A tryptophan on one of the target's helices marks this binding site, with small alanines, a second tryptophan and an arginine nearby. The target is a putative phiE125 gp8 family phage protein from Alphaproteobacteria, and its partner is a 74-residue helical minibinder. All structures and effects on binding here are computed predictions, plausible but unmeasured.

Target sequence: MRVVVITPPEPILSWDEAKAHLRLDDDEERVYVESLIAAAQGWIDGPDGWLGRSVGLQTLEFRACGFSRDLLPYRPIVSVESVTYLDRDGEEQVIDPASYEIRNGYLLPATGTSWPWLYSDDEAVRIRYVTGQETPPAAIKQAMLLLIAQWFSFRSNVAEDGAPAELPMAVEALLNTYRVWS

Starting binder: MSEIIELIREALRETDDDDLKGALEALLLAANFSERAAERVLDEAEKYAKETKNEDMEEIFEEIREEFEEERRR

In silico complex, binder last:
């Protein structure tokens, strides 16, 4: 099974929030700082992210070879947009939402229904779902601001030395509370 | 050092566009930090280039994206 990002999340930090944290007087560094926001969020958020969960609202697609009771990953789950499958002829079919339900992250057939026959394929079942939080935890935003500030302070050194930034201990401490270990 | 890093550094040496420079510097940092971070910077830079119709930025990030996807395939 695998999870694909269909719609990546919007930035959870604004330019204004980052500008204020960095104490900048103008917008000259806006593209650089917004790119750092993208980098920090990209590192922690969603599939293959450091937190093991979704932070910003995003659309994911869970792909598997069959219908199962597996918990949908990258919580919190907001909604299921669609469930599709490859029928025995290899053609894509959409399951009527009335034929299934989501309970505690499990996808179950509705009472009186059963799952259809599938094409033999590793990704025959596809569940598209929305995950993340409209208002992410303040501690996650604070950790991102600290990381961005560290990266901003090292800007000239990156160009000259190429040295990677190390994760500050304060950032890790803030994020560990929210980390999902698999 | 990967070919992506060399592409980024070559572009940095050749540009006077402050927006392109900022995005490339952030990408260089992100690429040394994590693949996911680099991917998000690429996504945002490509979006920004299209919204502002910055053709130089579009061309450079298209080339970098191609190399990024090649390295992802291993």
């Amino acid at each position: 099974m695998r999870v694909v990002v269909i719609t990546p999340p919007e930035p959870i930090l604004s330019w204004d929030e980052a500008k204020a944290h960095l104490r900048l007087d103008d917008d000259e560094e806006r593209v650089y700082v917004e790119s750092l926001i993208a980098a920090a969020q990209g590192w922690i958020d969603g599939p293959d992210g450091w937190l093991g969960r979704s932070v910003g609202l995003q659309t994911l697609e869970f792909r598997a070879c069959g219908f199962s009771r597996d918990l949908l990953p990258y919580r919190p789950i907001v909604s299921v947009e669609s469930v599709t499958y490859l029928d025995r002829d290899g053609e894509e079919q959409v399951i009527d939402p009335a034929s299934y339900e989501i309970r505690n992250g499990y996808l179950l057939p509705a009472t009186g229904t059963s799952w259809p026959w599938l094409y033999s394929d590793d990704e025959a079942v596809r569940i598209r779902y929305v995950t993340g939080q409209e208002t992410p935890p303040a501690a996650i935003k604070q950790a991102m601001l600290l990381l961005i500030a560290q990266w901003f302070s090292f800007r000239s050194n990156v160009a000259e030395d190429g040295a990677p930034a190390e994760l500050p201990m304060a950032v890790e401490a803030l994020l560990n509370t929210y980390r999902v270990w698999s | 050092m990967s070919e992506i890093i060399e592409l980024i550094r070559e572009a940095l040496r050749e540009t006077d566009d402050d927006d392109l420079k900022g995005a490339l510097e952030a990408l260089l940092l992100a690429a040394n930090f994590s693949e996911r971070a680099a991917e998000r910077v690429l996504d945002e830079a490509e979006k920004y280039a299209k919204e502002t119709k910055n053709e130089d930025m579009e061309e450079i990030f298209e080339e970098i994206r191609e190399e990024f996807e090649e390295e992802r395939r291993r």

The binder's second helix lies against target Tyr32, Trp151 and Val158, while its third covers target Ala38, Ala39 and Gly42. Both reach target Trp43. Each variant is made from the best design so far, the incumbent, and its mutations are kept only if predicted binding improves.

## Variant 1: A23Y+A30L

In binder helix 2, Ala23 grazes target Val31 and Ser35, and Ala30 grazes Ala39. The double mutant is predicted to underperform the incumbent by far. Tyr23 meets target Val31 and Leu30 meets Trp151, but the binder shifts and loses its hold on Val158. Added bulk probably displaces the helix, though neither mutation can be blamed alone.

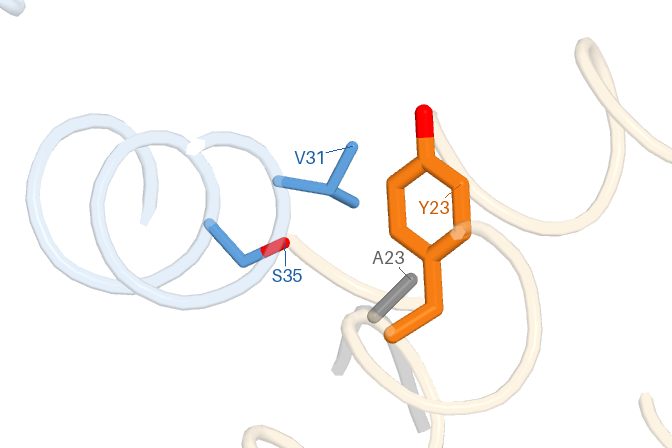
A23Y beside target Val31 and Ser35, with the old side chain gray, the new one orange and target residues blue. Dashes in these pictures mark polar contacts in a single prediction; the text follows the consensus of the predictions, so the two can differ.

## Variant 2: G22M

Binder Gly22, in helix 2, only brushes target Tyr32 and Arg155. It would seem that G22M leaves predicted affinity lower. Methionine rests against target Glu29, Val31 and Tyr32, while binder Phe33 loses target Ala165. The new contacts may not repay the cost of fitting a long side chain here.

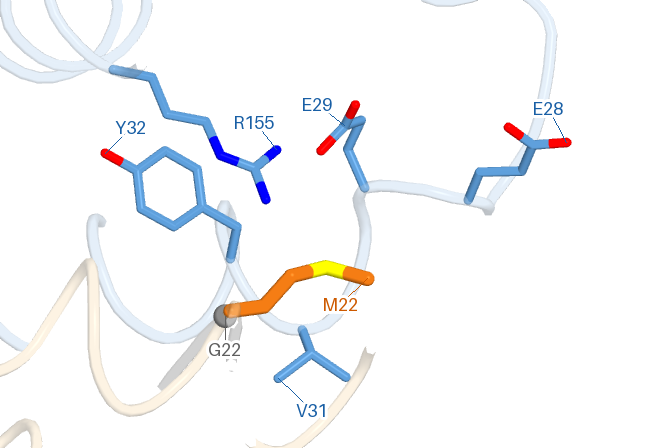
G22M with target Glu29, Val31, Tyr32 and Arg155.

## Variant 3: V41L

Binder Val41, in helix 3, sits against target Ser35, Ala38 and Ala39. For the V41L variant, computed affinity falls steeply. No reliable binding arrangement emerges. These small target residues presumably bring the helices too close for leucine's longer reach.

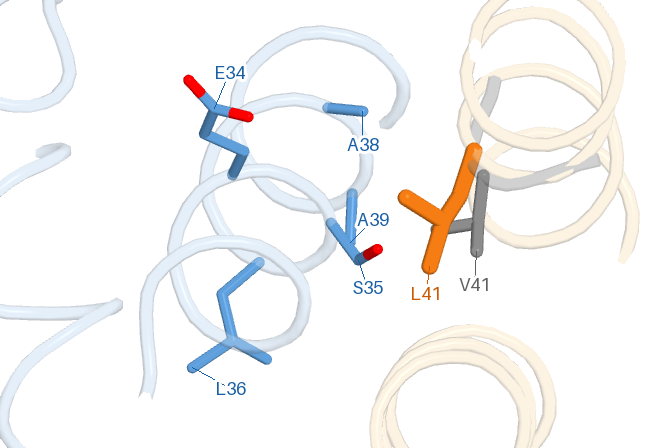
V41L overlaid on the incumbent's pose, near target Ser35, Ala38 and Ala39.

## Variant 4: S34A

Ser34, in the loop between binder helices 2 and 3, lightly touches target Trp43. Our model estimates that S34A does not appreciably change binding. Alanine makes the same faint contact, suggesting that the hydroxyl contributes little.

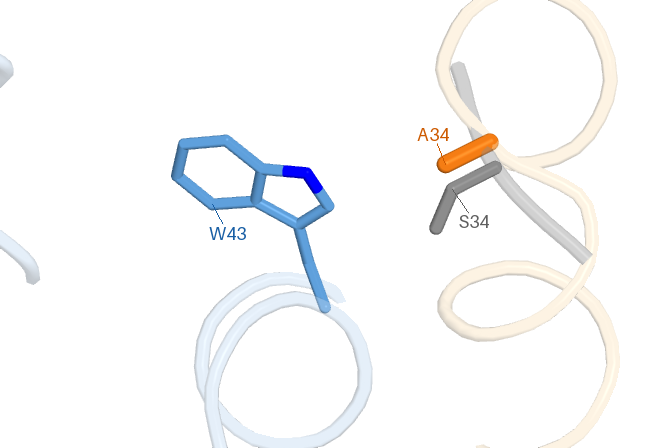
S34A beside target Trp43.

## Variant 5: A37Y

Binder Ala37, in helix 3, nestles against target Ala39 and Trp43. A37Y makes predicted binding much weaker. The binder can no longer be placed with confidence, probably because a ring cannot fit the space a methyl group fills.

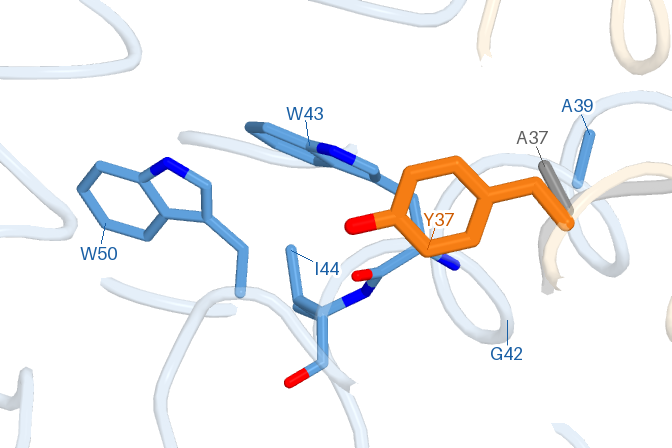
A37Y overlaid on the incumbent's pose, near target Ala39, Gly42 and Trp43.

## Variant 6: A30W+S34F

Binder Ala30 and Ser34 make glancing contact with target Ala39 and Trp43, respectively. Following A30W+S34F, the modelled complex is far less stable. Its geometry is uncertain, and crowding by either ring, or both, is a likely cause.

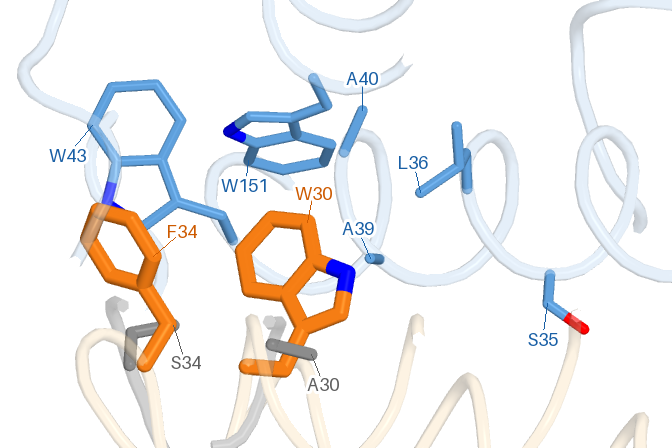
A30W+S34F overlaid on the incumbent's pose, near target Ala39, Trp43 and Trp151.

## Variant 7: L28I

Binder Leu28, in helix 2, leans on target Val158. The binder with L28I is expected to roughly match the incumbent. Isoleucine keeps that hydrophobic contact, so the position of the branch seems unimportant.

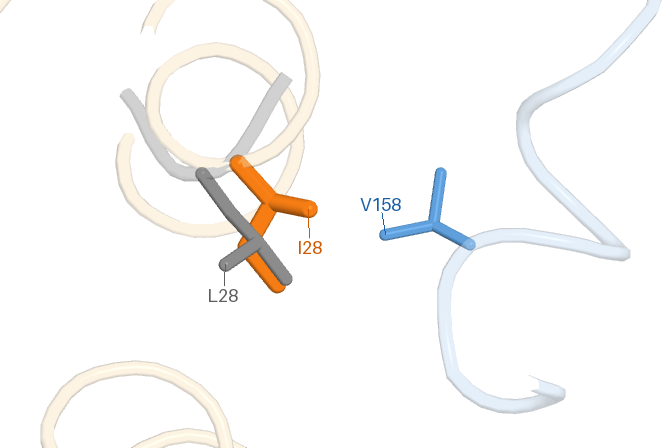
L28I beside target Val158.

## Variant 8: R40L

Binder Arg40, in helix 3, lies over target Ala38 and Gly42. R40L appears to leave computed affinity about where it was. Leucine keeps both contacts and adds target Pro9, while binder Arg36 loses its hydrogen bond to the backbone of target Pro47. Gains and losses may cancel, and the charge at position 40 looks dispensable.

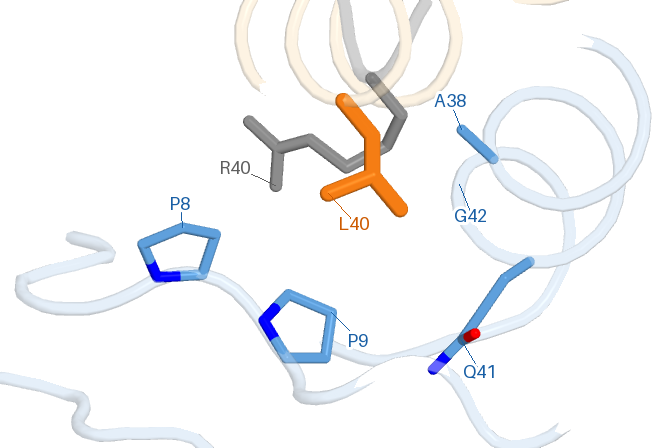
R40L with target Pro9, Ala38 and Gly42.

## Variant 9: G22S+N32V

In binder helix 2, Gly22 skims target Tyr32 and Arg155, and Asn32 skims Gly162. For this variant, predicted affinity falls sharply. Ser22 contacts target Val31 and Tyr32 and hydrogen-bonds to Arg155, Val32 meets target Ala163, and binder Glu44 leaves target Ala38. These contacts do not explain so large a loss, although a preference for glycine would agree with G22M.

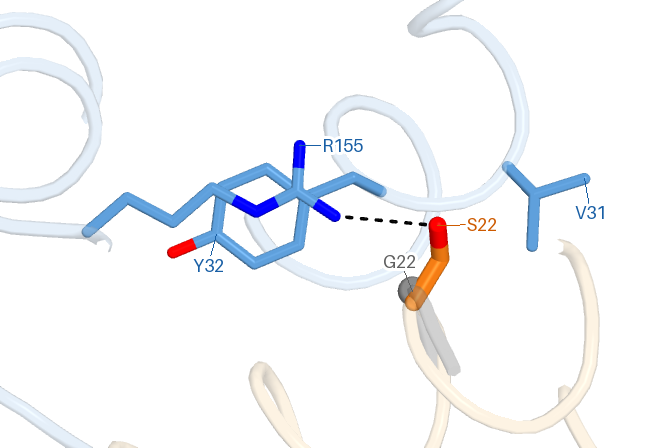
G22S with target Val31, Tyr32 and Arg155.

## Variant 10: A23F

Binder Ala23 sits just within reach of target Val31 and Ser35. Our model estimates that A23F diminishes binding. Phenylalanine settles against Val31, as tyrosine does in variant 1. With no second mutation involved, the result suggests that an aromatic ring fits poorly here.

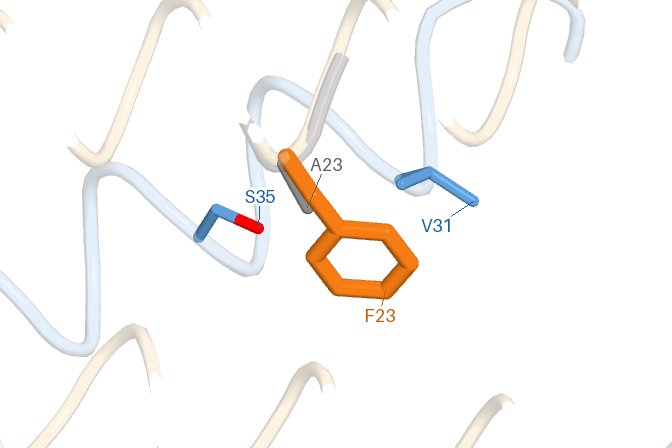
A23F beside target Val31 and Ser35.

## Variant 11: R9Y+D19M

Binder Arg9, in helix 1, grazes target Val158 and Gly162, while Asp19, in helix 2, rests on target Val31. R9Y+D19M makes modelled binding far weaker. Tyr9 lies against target Ala159 and hydrogen-bonds to its backbone, and Met19 retains Val31. The contacts offer no clear explanation.

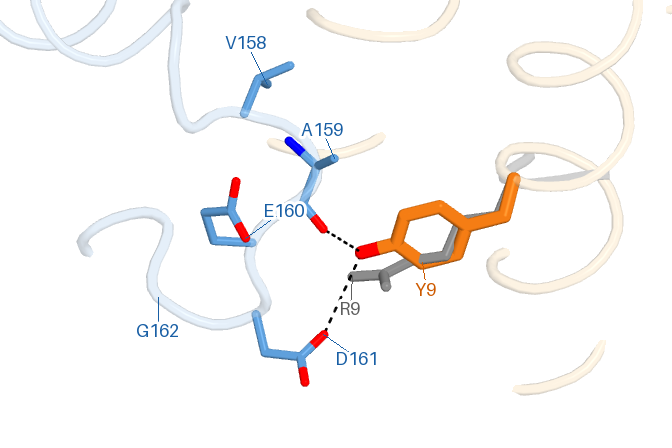
R9Y with target Val158, Ala159 and Gly162.

## Variant 12: D18H+L29V

In binder helix 2, Asp18 has no lasting target contact, and Leu29 presses on target Trp151 and Val158. Following D18H+L29V, the complex is predicted to be more stable, and this variant becomes the incumbent. His18 lies against target Glu28 and hydrogen-bonds to its backbone. Val29 keeps leucine's partners and adds target Leu36, which binder Ala26 now reaches too. The shorter valine may let the helix settle closer, and removing aspartate may ease repulsion from an acidic target loop. The two contributions cannot be separated.

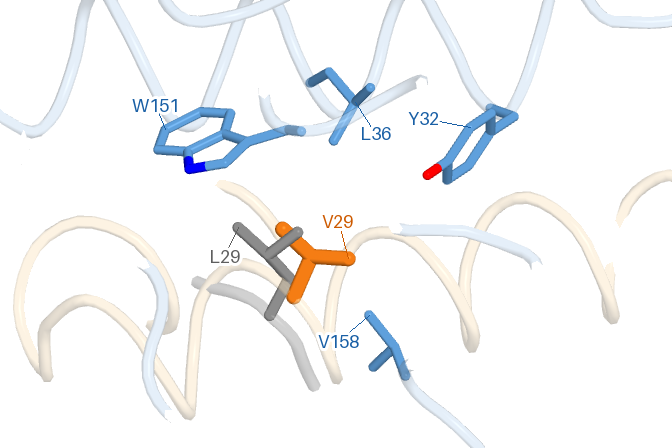
L29V with target Leu36, Trp151 and Val158.

## Variant 13: E25W+A30Y

Binder Glu25, in helix 2, contacts target Tyr32 and forms a salt bridge with Arg155, while Ala30 brushes target Ala39. The binder with E25W+A30Y is predicted to fall far short of the incumbent. No dependable pose results. Losing the salt bridge, crowding position 30, or both could be responsible.

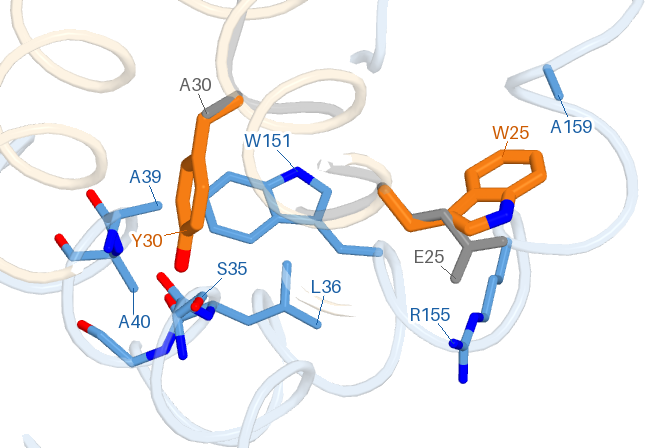
E25W+A30Y overlaid on the incumbent's pose, near target Ala39, Trp151 and Arg155.

## Variant 14: E44Y

Binder Glu44, in helix 3, rests against target Ala38. It would seem that E44Y leaves predicted affinity essentially unchanged. Tyrosine contacts target Glu34 and Ser35 and hydrogen-bonds to Glu34. Binder Arg36, however, loses hydrogen bonds to the target backbone at Gly42 and Asp45, perhaps offsetting the gain.

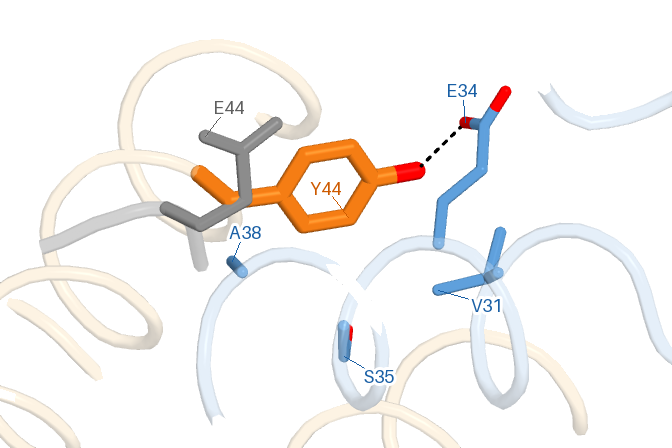
E44Y with target Glu34, Ser35 and Ala38.

## Variant 15: R9K+A37G

In the incumbent, Arg9 hydrogen-bonds to the backbone of target Ala159, and Ala37 sits on target Ala39. For R9K+A37G, computed affinity stays about level. Lys9 loses the bond and merely grazes target Glu160. Gly37 touches the target only lightly, but binder Ser34, Arg40 and Val41 gain contacts that may compensate. Position 37 seems to tolerate shrinking much better than enlargement.

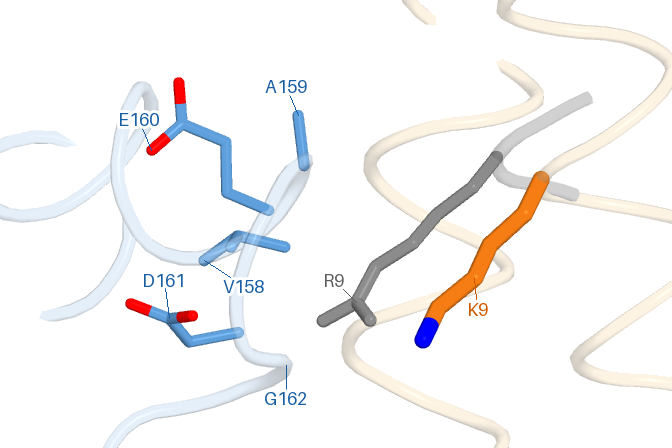
R9K with target Ala159 and Glu160.

## Variant 16: F33M

Binder Phe33, at the end of helix 2, contacts target Trp43, Trp151, Ala165 and Leu167. Our model estimates that F33M boosts binding, so it joins D18H+L29V in the incumbent. Methionine keeps only the tryptophans, but elsewhere binder Ala30 closes onto target Ala39, His18 hydrogen-bonds to target Glu29, and Arg36 forms a salt bridge with target Asp48. Although Arg9 and Arg36 give up some earlier contacts, the flexible, sulfur-containing chain may fit the rings better and improve the binder's seating.

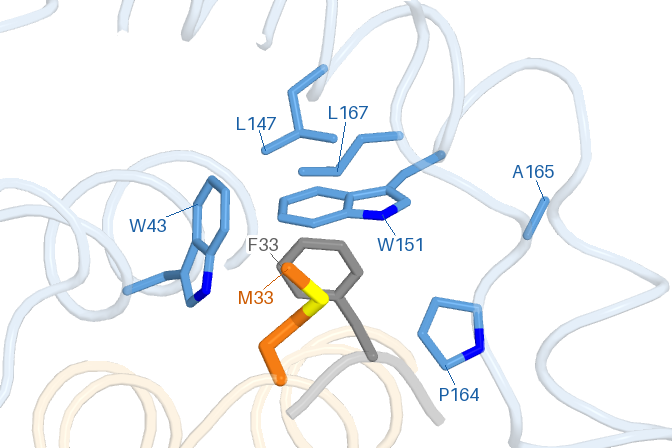
F33M with target Trp43, Trp151, Ala165 and Leu167.

## Variant 17: L28Y

Binder Leu28 now lies against target Ala159 and Gly162. L28Y makes predicted binding little different. Tyrosine contacts target Val158 instead, while binder Val29 loses that residue, so one contact may simply replace another.

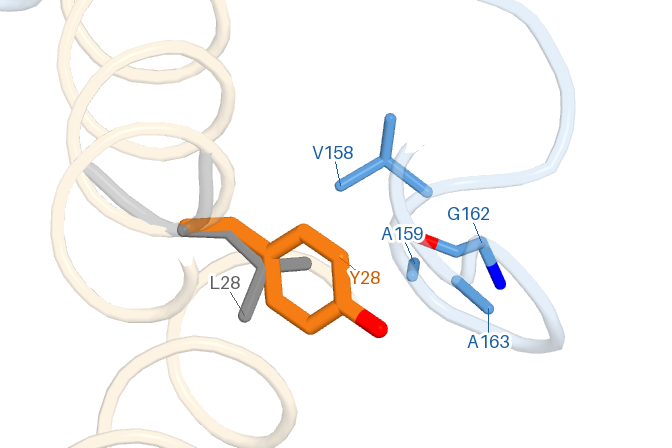
L28Y with target Val158, Ala159 and Gly162.

## Variant 18: L28I

Isoleucine again replaces binder Leu28, this time where it contacts target Ala159 and Gly162. Following L28I, the modelled complex is about equally stable. Ile28 only skims those residues and Val158, suggesting that close packing here matters little.

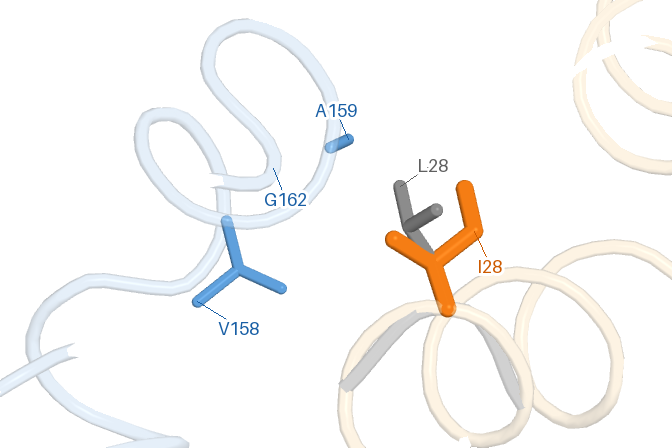
L28I with target Val158, Ala159 and Gly162.

## What the target favors

The best design is variant 16, which carries D18H+L29V+F33M. It has a confidently modelled interface and is predicted to bind far better than the starting binder.

Final binder: MSEIIELIREALRETDDHDLKGALEALLVAANMSERAAERVLDEAEKYAKETKNEDMEEIFEEIREEFEEERRR

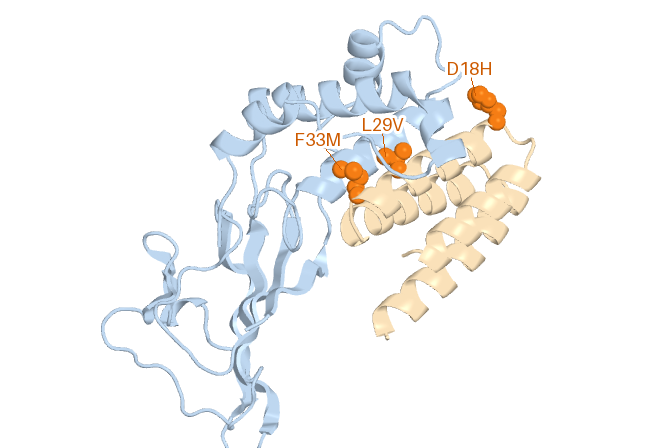
The final complex, with the target pale blue, the binder pale orange and the side chains of D18H+L29V+F33M as orange spheres.

The predictions favor moderately sized hydrophobic side chains at the center: binder Met33 against target Trp43 and Trp151, and Val29 against target Leu36, Trp151 and Val158. Polar contacts flank them, with binder Glu25 pairing with target Arg155, Arg36 with target Asp48, and His18 with target Glu28 and Glu29. The benefit of His18 and Val29 is seen only as a pair, and neither salt bridge is tested alone.

Where the helices approach closely, the predictions favor small binder residues: Gly22, Ala23, alanine or glycine at 37, and valine over leucine at 41. Ala30 probably belongs here too, though it is only ever mutated alongside another residue. Binder positions 28, 40 and 44 accept the substitutions tried without predicted gain, as does 34 with alanine. The main thing to avoid is added bulk, especially an aromatic ring, at the tight positions facing the target helix from Val31 to Trp43, even when it offers new contacts.